Student: Which residue stands out at this site on the target, a DUF4890 domain-containing protein from Chitinophagaceae?

Tutor: A phenylalanine in its greasy first helix, cradled by the 93-residue minibinder. Every structure and outcome here comes from a computer model, plausible but unconfirmed by measurement.

Student: The target reads: MKKLLVLVAIFTTVLMSNANAQGGNFGDPAAMKARYLERTKPALIEKTKLSPELADKVLEISWEAQSKLRGPGMRDMSADERKKKQDEATTEATAKYKAIPLTADQIKAVNDFFEEQRQLRQQRQNGN

The starting binder reads: SYEMIVRALRKILREDPALVYATANVFHSILVSMLRAVEKKIEEIENMPDYNARSEKMYLYYLGAREFLKDAFVKLDELRKLVDRLYEEVKNE

In silico complex, binder last:
Amino acid sequence: MKKLLVLVAIFTTVLMSNANAQGGNFGDPAAMKARYLERTKPALIEKTKLSPELADKVLEISWEAQSKLRGPGMRDMSADERKKKQDEATTEATAKYKAIPLTADQIKAVNDFFEEQRQLRQQRQNGN
Amino acid sequence: SYEMIVRALRKILREDPALVYATANVFHSILVSMLRAVEKKIEEIENMPDYNARSEKMYLYYLGAREFLKDAFVKLDELRKLVDRLYEEVKNE
């Protein structure tokens, strides 16, 4: 009994040792943002031809816009209500893209990229 | 501390080595079960018909959990190698 408790403590301590070494716990919002930026940036640049610097600014704006859509009230919304909220977020983001500035052609490419990403997520279960 | 862990492992390996190996096997089984559950959640989110910002946050959460578990498997492997080395030392005393 005592030996087993000591062994459990040793194994648990060793297995948990890296949680702090990575700068926080898993699921940390800052870590989530960093992974989003890293994964999305290459595809954004490929589709929009933005410089890496402009892509960074676009991704910061898009993350902020998407974070506003993750509130607790979103669970109970109809599909139509969610689309309206998405359109409002896109309009808000577009104003911020103009302020970078991006050209009208660049803004269209960015908005088309994110719309394509949303449609791909919706199509997964439809067998396309 | 490392020195305290090594001392405790040597003592138990002298008295009941089977218990040490059984404990390592139980932790391995727990990690396998947790990784399978996390991978199942990742697959469920990837297959959602109505993916939204909430699902993306959950997706990133479970991707982070998977990376943590992969790291825990590496640590367990290192600990098993330490156990093997200490057991050989104890057997030669």
């Amino acid at each position: 009994m005592k030996k087993l408790l000591v062994l459990v403590a040793i194994f648990t301590t060793v297995l948990m040792s890296n949680a702090n070494a990575q700068g926080g716990n898993f699921g940390d919002p800052a870590a989530m943002k960093a992974r989003y930026l890293e994964r999305t940036k290459p595809a954004l640049i490929e589709k929009t031809k933005l410089s890496p610097e402009l892509a960074d600014k676009v991704l910061e704006i898009s993350w902020e816009a998407q974070s506003k859509l993750r509130g607790p009230g979103m669970r109970d919304m109809s599909a139509d209500e969610r689309k309206k909220k998405q359109d409002e977020a896109t309009t808000e983001a577009t104003a911020k893209y103009k302020a970078i500035p991006l050209t009208a052609d660049q803004i269209k490419a960015v908005n088309d990229f994110f719309e394509e990403q949303r449609q791909l997520r919706q199509q997964r279960q439809n067998g396309n | 501390s490392y020195e305290m862990i090594v001392r405790a492992l040597r003592k138990i390996l002298r008295e009941d080595p089977a218990l040490v190996y059984a404990t390592a096997n139980v932790f391995h089984s727990i990690l396998v079960s947790m990784l399978r559950a996390v991978e199942k959640k990742i697959e469920e989110i990837e297959n959602m018909p109505d993916y939204n910002a909430r699902s993306e946050k959950m997706y990133l959460y479970y991707l982070g959990a998977r990376e943590f578990l992969k790291d825990a498997f590496v640590k367990l492997d290192e600990l098993r190698k330490l156990v093997d080395r200490l057991y050989e030392e104890v057997k030669n005393e």

Each step swaps residues in the parent sequence, the best binder so far. Is the Met48→Gln, Ala53→Gln variant worse at binding?

Tutor: No, they're predicted to be comparable. Position 48 in a loop and position 53 in helix 3 make no lasting target contact, before or after. The parent sequence stays.

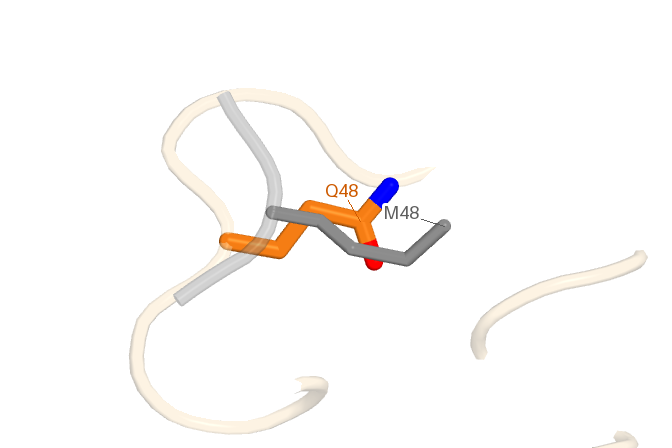
Met48→Gln, with no target residue close enough to draw; close-ups show old side chains gray, new ones orange and target residues blue. Here and below, any dashes link polar atoms that lie close in one sampled model; the text goes by what most predictions agree on, which may be fewer bonds.

Student: Is Ala22→Asp with Lys57→Gln bad news for binding?

Tutor: No, the prediction is neutral, so neither is kept. These positions in helices 2 and 3 stay clear of the target. The binder shifts, losing Phe68's contact with target Phe26 and Asp71's hydrogen bond to target Asn18, at no apparent cost.

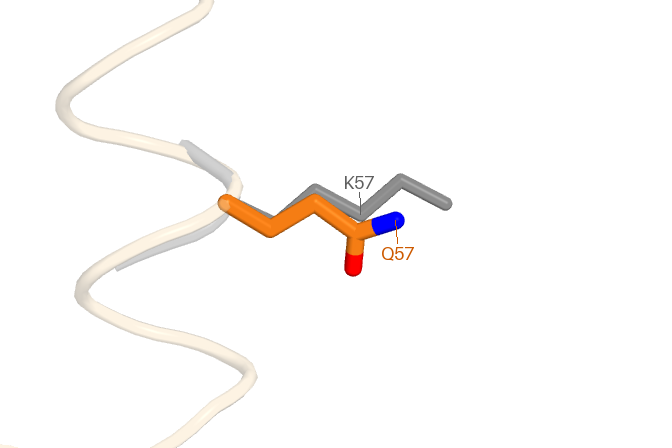
Lys57→Gln, with no target residue near enough to show.

Student: Suppose I ordered Ile5→Met with Leu60→Ile. Better or worse?

Tutor: Neither; expect about the same binding. Met5 in helix 1 still rests on target Ile10, while Ile60 in helix 3 keeps target Met32 and adds Pro29. Trading similar hydrophobic side chains seems to matter little, and we keep neither.

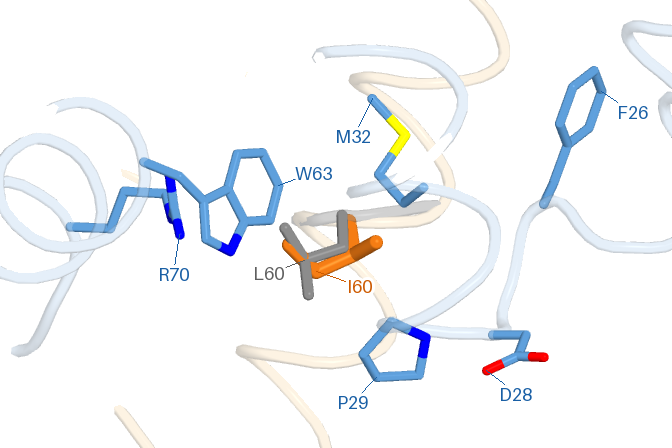
Leu60→Ile near target Phe26, Pro29, Met32 and Arg70.

Student: Does Ile5→Met with Ala53→Met gain affinity?

Tutor: No, predicted affinity is essentially unchanged. The binder shifts, but Met5 again meets target Ile10, and Met53 only grazes target Pro72. The parent sequence stands.

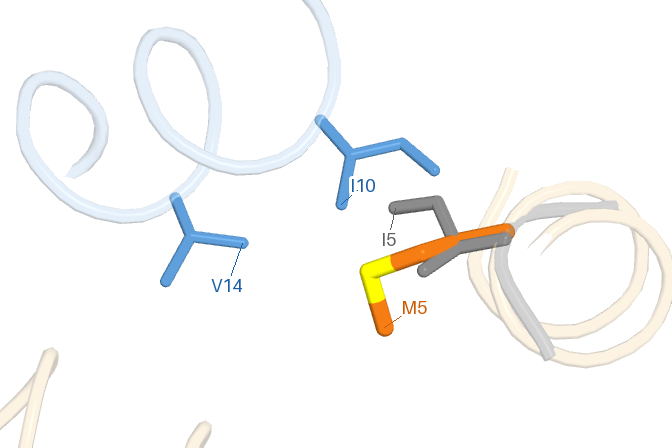
Ile5→Met beside target Ile10 and Val14.

Student: Does binding rise after Met48→Asp and Leu60→Glu?

Tutor: No, it stays flat in the model, and both are dropped. Asp48 touches nothing. As the binder shifts, Glu60 gives up leucine's contact with target Met32 and just brushes Gly27, suggesting that position 60 contributes little.

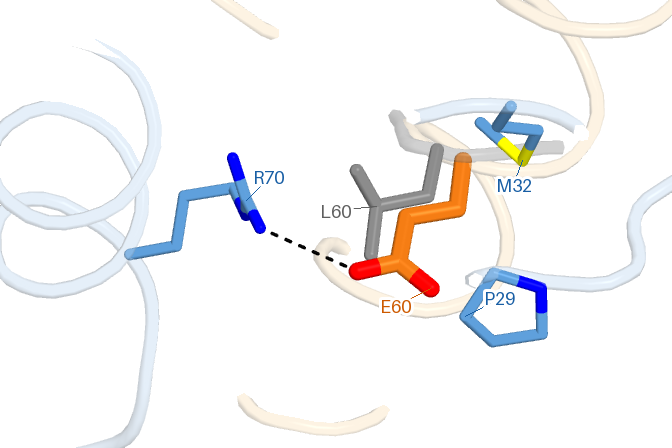
Leu60→Glu near target Pro29, Met32 and Arg70.

Student: Is Val74→Asp worse than the parent sequence?

Tutor: No, it's predicted to be better. Valine in helix 3 had no stable partner, whereas aspartate forms a salt bridge with target Arg124, probably the source of the gain. Binder Val32 and Leu35 also settle against the target's tail, though Asp71 loses its hydrogen bond to target Asn18. Asp74 is carried forward.

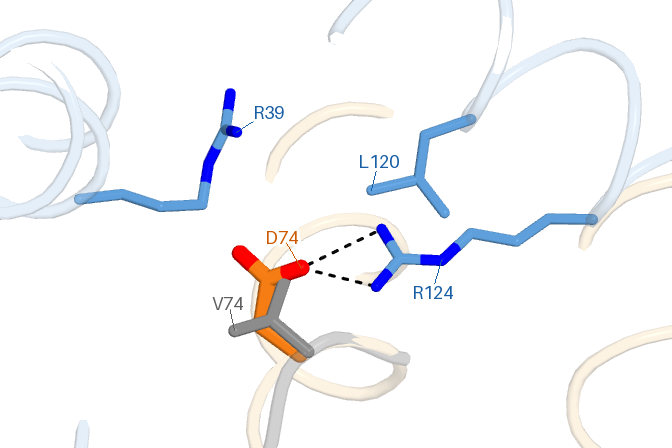
Val74→Asp with target Arg39, Leu120 and Arg124.

Student: Do Asp16→Glu and Lys70→Trp spell trouble?

Tutor: No, very good news: predicted binding rises sharply. Loop residue Asp16 hardly reached target Lys3, but the longer glutamate makes a salt bridge. In helix 3, Lys70 held a positive charge beside target Arg39. Tryptophan removes that likely repulsion, lies against Arg39 and Arg121, and makes a backbone hydrogen bond with Arg124. Aromatic rings suit arginine's flat, charged end. Binder Glu39 loses its salt bridge to target Arg121. Both swaps join the parent sequence, and their shares of the gain can't be separated.

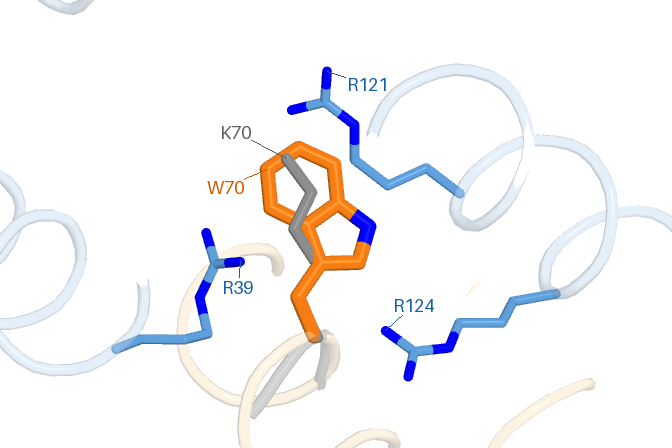
Lys70→Trp among target Arg39, Arg121 and Arg124.

Student: Would ordering Phe73→Leu with Asp77→Phe get me a better or worse binder?

Tutor: Worse; modelled binding drops, so both are discarded. In helix 3, Leu73 retains target Arg124 and adds Gln125. Phe77 touches target Arg124, Gly127 and Asn128 but forfeits aspartate's salt bridge to Arg124. That loss may be the cost, although binder Glu78 picks up a bridge and either swap could be responsible.

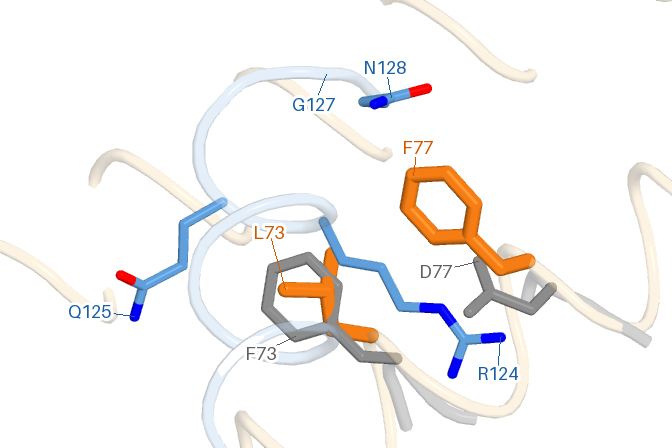
Asp77→Phe and Phe73→Leu with target Arg124, Gln125, Gly127 and Asn128.

Student: Is Leu19→Phe an affinity gain?

Tutor: No, computed affinity barely moves. Leucine in helix 2 nestles against target Lys3, Leu4 and Leu7, while phenylalanine only skims Lys3 and Leu7. The spot seems forgiving, and Leu19 stays.

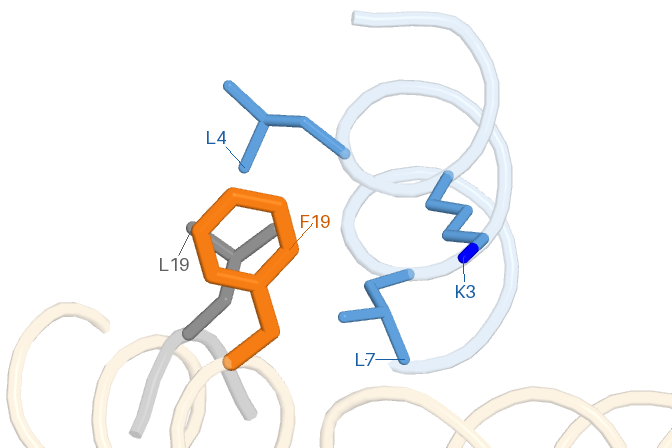
Leu19→Phe beside target Lys3, Leu4 and Leu7.

Student: Does binding go up with Leu35→Trp and Leu79→Ile?

Tutor: No, it's predicted to fall, so neither is kept. Ile79 in helix 3 preserves the contacts with target Phe11 and Val14. Trp35 in helix 2 holds target Arg124 but trades Gln125 for Arg121. Binder Asp77 loses its salt bridge, and binder Arg66 nears the like-charged target Arg121. The bulky ring may be the disturbance, but this pair can't establish that.

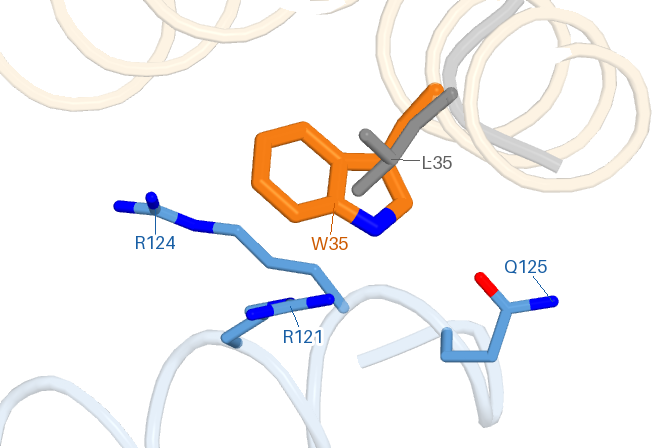
Leu35→Trp with target Arg121, Arg124 and Gln125.

Student: Is the Thr23→Gln variant a weaker binder?

Tutor: No, the model finds them comparable. Glutamine in helix 2 keeps threonine's contacts with target Leu7 and Phe11 and adds Leu4. A polar tip probably offers that greasy surface little, and Thr23 remains.

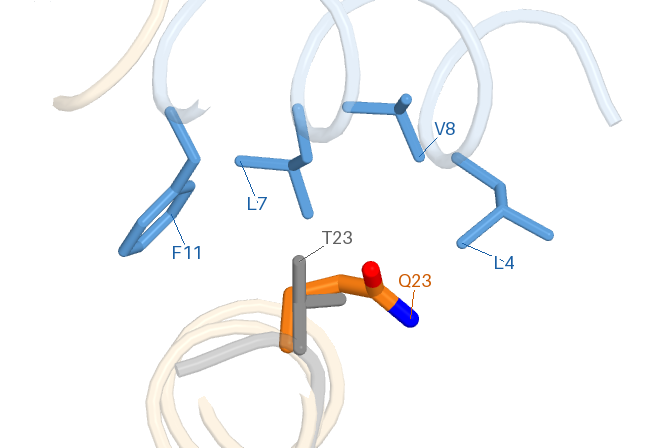
Thr23→Gln against target Leu4, Leu7, Val8 and Phe11.

Student: Is Tyr51→Glu with Phe73→Leu bad for binding?

Tutor: Yes, predicted binding suffers badly. The loop's Tyr51 lay on target Pro72, and glutamate loses that contact. Leu73 still touches target Arg124 and adds a backbone hydrogen bond. Rings pair well with both proline and arginine, so either loss could hurt. Leu73 has now appeared in two weaker predictions, but never alone. Both rings stay.

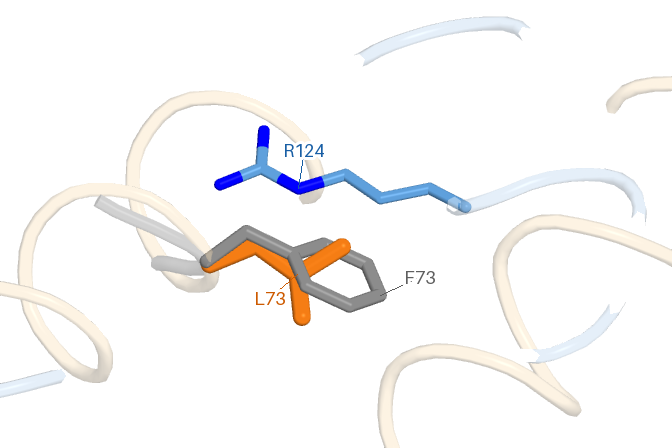
Phe73→Leu beside target Arg124.

Student: If I order Glu46→Ile with Arg66→Lys, is binding better or worse?

Tutor: Worse, by the prediction, so the parent sequence is unchanged. Position 46 in helix 2 moves from target Met74 to Arg75, with a backbone hydrogen bond. Position 66 in helix 3 has no firm contact either way. The contacts don't explain this drop.

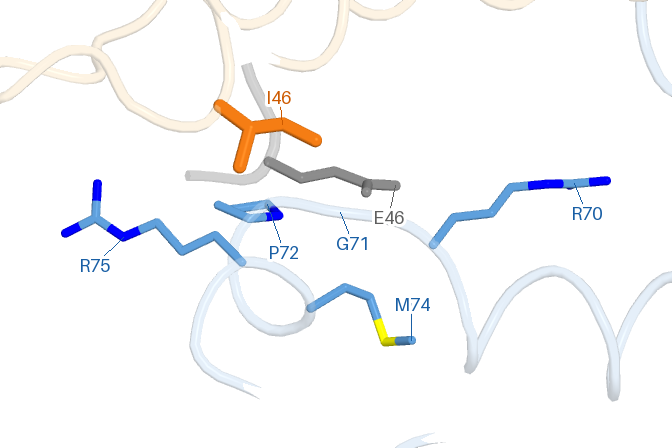
Glu46→Ile near target Pro72, Met74 and Arg75.

Student: Do His28→Lys and Tyr59→Phe improve affinity?

Tutor: No, they reduce predicted affinity and are set aside. His28 in helix 2 only brushed the target's tail, while lysine hydrogen-bonds to the backbone of its Asn128. Phe59 in helix 3 still lies on target Arg70 and Gly71 but lacks tyrosine's hydrogen bond to the Gly71 backbone. The missing hydroxyl may matter, as may a positive charge near an arginine-rich tail.

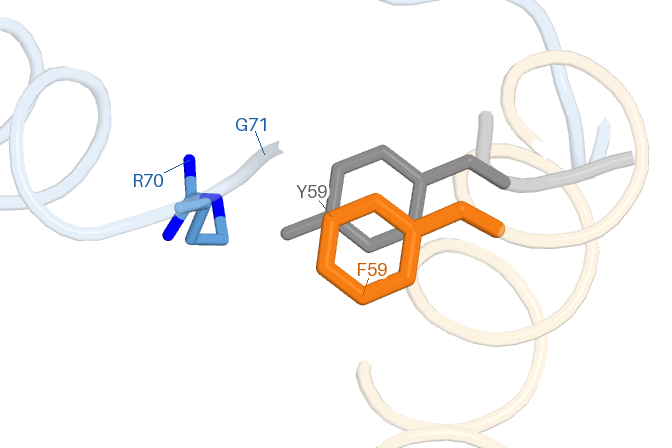
Tyr59→Phe with target Arg70 and Gly71.

Student: Does binding rise after Ile12→Tyr and Asp71→Ser?

Tutor: Yes, it rises in the model. Tyr12 in helix 1 covers the same target residues as isoleucine, Lys3, Val6 and Leu7, with a broader side chain. In helix 3, Asp71 leaned on target Asn18 and Arg39; the smaller serine hydrogen-bonds to Asn18, and binder Asp74 now touches Arg39. Either swap could be helping, and both are carried forward.

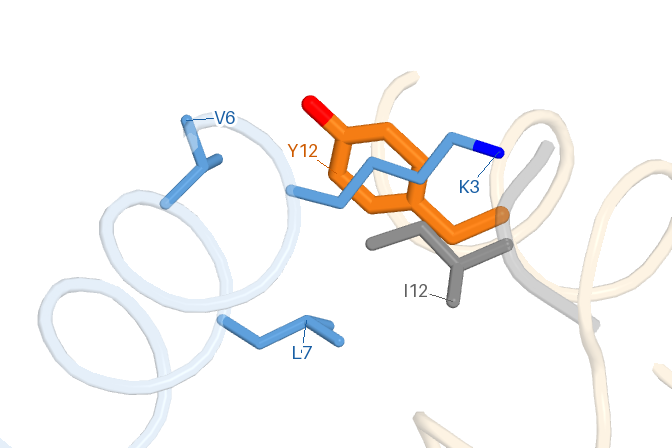
Ile12→Tyr against target Lys3, Val6 and Leu7.

Student: Is Leu35→Phe worse than this parent sequence?

Tutor: Yes, it's predicted to be worse. The ring keeps target Gln125 but leaves Arg124 for Arg121. Binder Glu39 gains a salt bridge to that arginine, yet binder Arg66 again approaches it, and binder Asp74 loses target Arg39. This lone swap echoes the tryptophan step, suggesting that leucine fits here better than a ring. Leu35 stays.

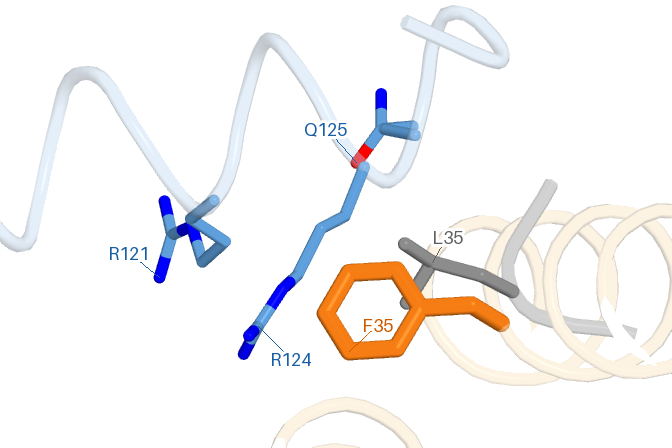
Leu35→Phe with target Arg121, Arg124 and Gln125.

Student: Which design is best overall?

Tutor: The one with Ile12→Tyr, Asp16→Glu, Lys70→Trp, Asp71→Ser and Val74→Asp, predicted to bind far better than the start: SYEMIVRALRKYLREEPALVYATANVFHSILVSMLRAVEKKIEEIENMPDYNARSEKMYLYYLGAREFLWSAFDKLDELRKLVDRLYEEVKNE

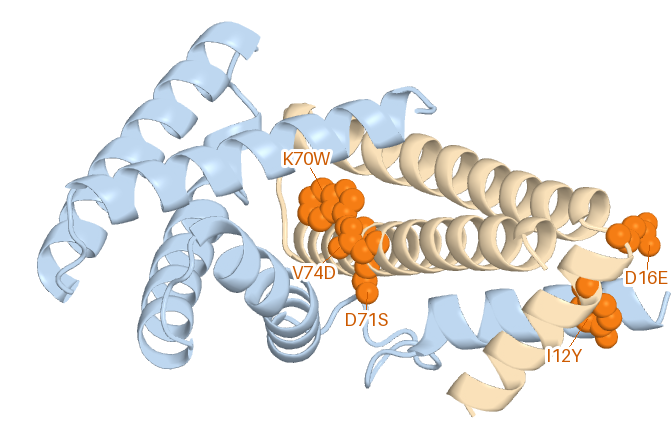
The final complex, target pale blue and binder pale orange, with side chains that differ from the start as orange spheres.

Student: So what does this target want from a binder?

Tutor: The predictions favor a largely hydrophobic face along its first helix. Binder Leu19, Thr23, Ala24, Phe27, Leu76 and Leu79 cover target Leu7 and Phe11, and Phe68 meets target Phe26. Nearby, the favored design puts binder Tyr12 and Glu16 at target Lys3, and a small hydrogen-bonding Ser71 at target Asn18.

Around target Arg39, Arg121 and Arg124, they favor acids and well-placed rings: binder Asp74, Asp77, Trp70 and Phe73. Binder Tyr51 and Tyr59 seem worth keeping against the target's Arg70 to Pro72 stretch. Only Asp74's gain was seen in isolation.

They argue against aromatic bulk at binder position 35 and, more tentatively, against positive charge beside those arginines or giving up Asp77. Swaps that stay away from the target offer little predicted benefit.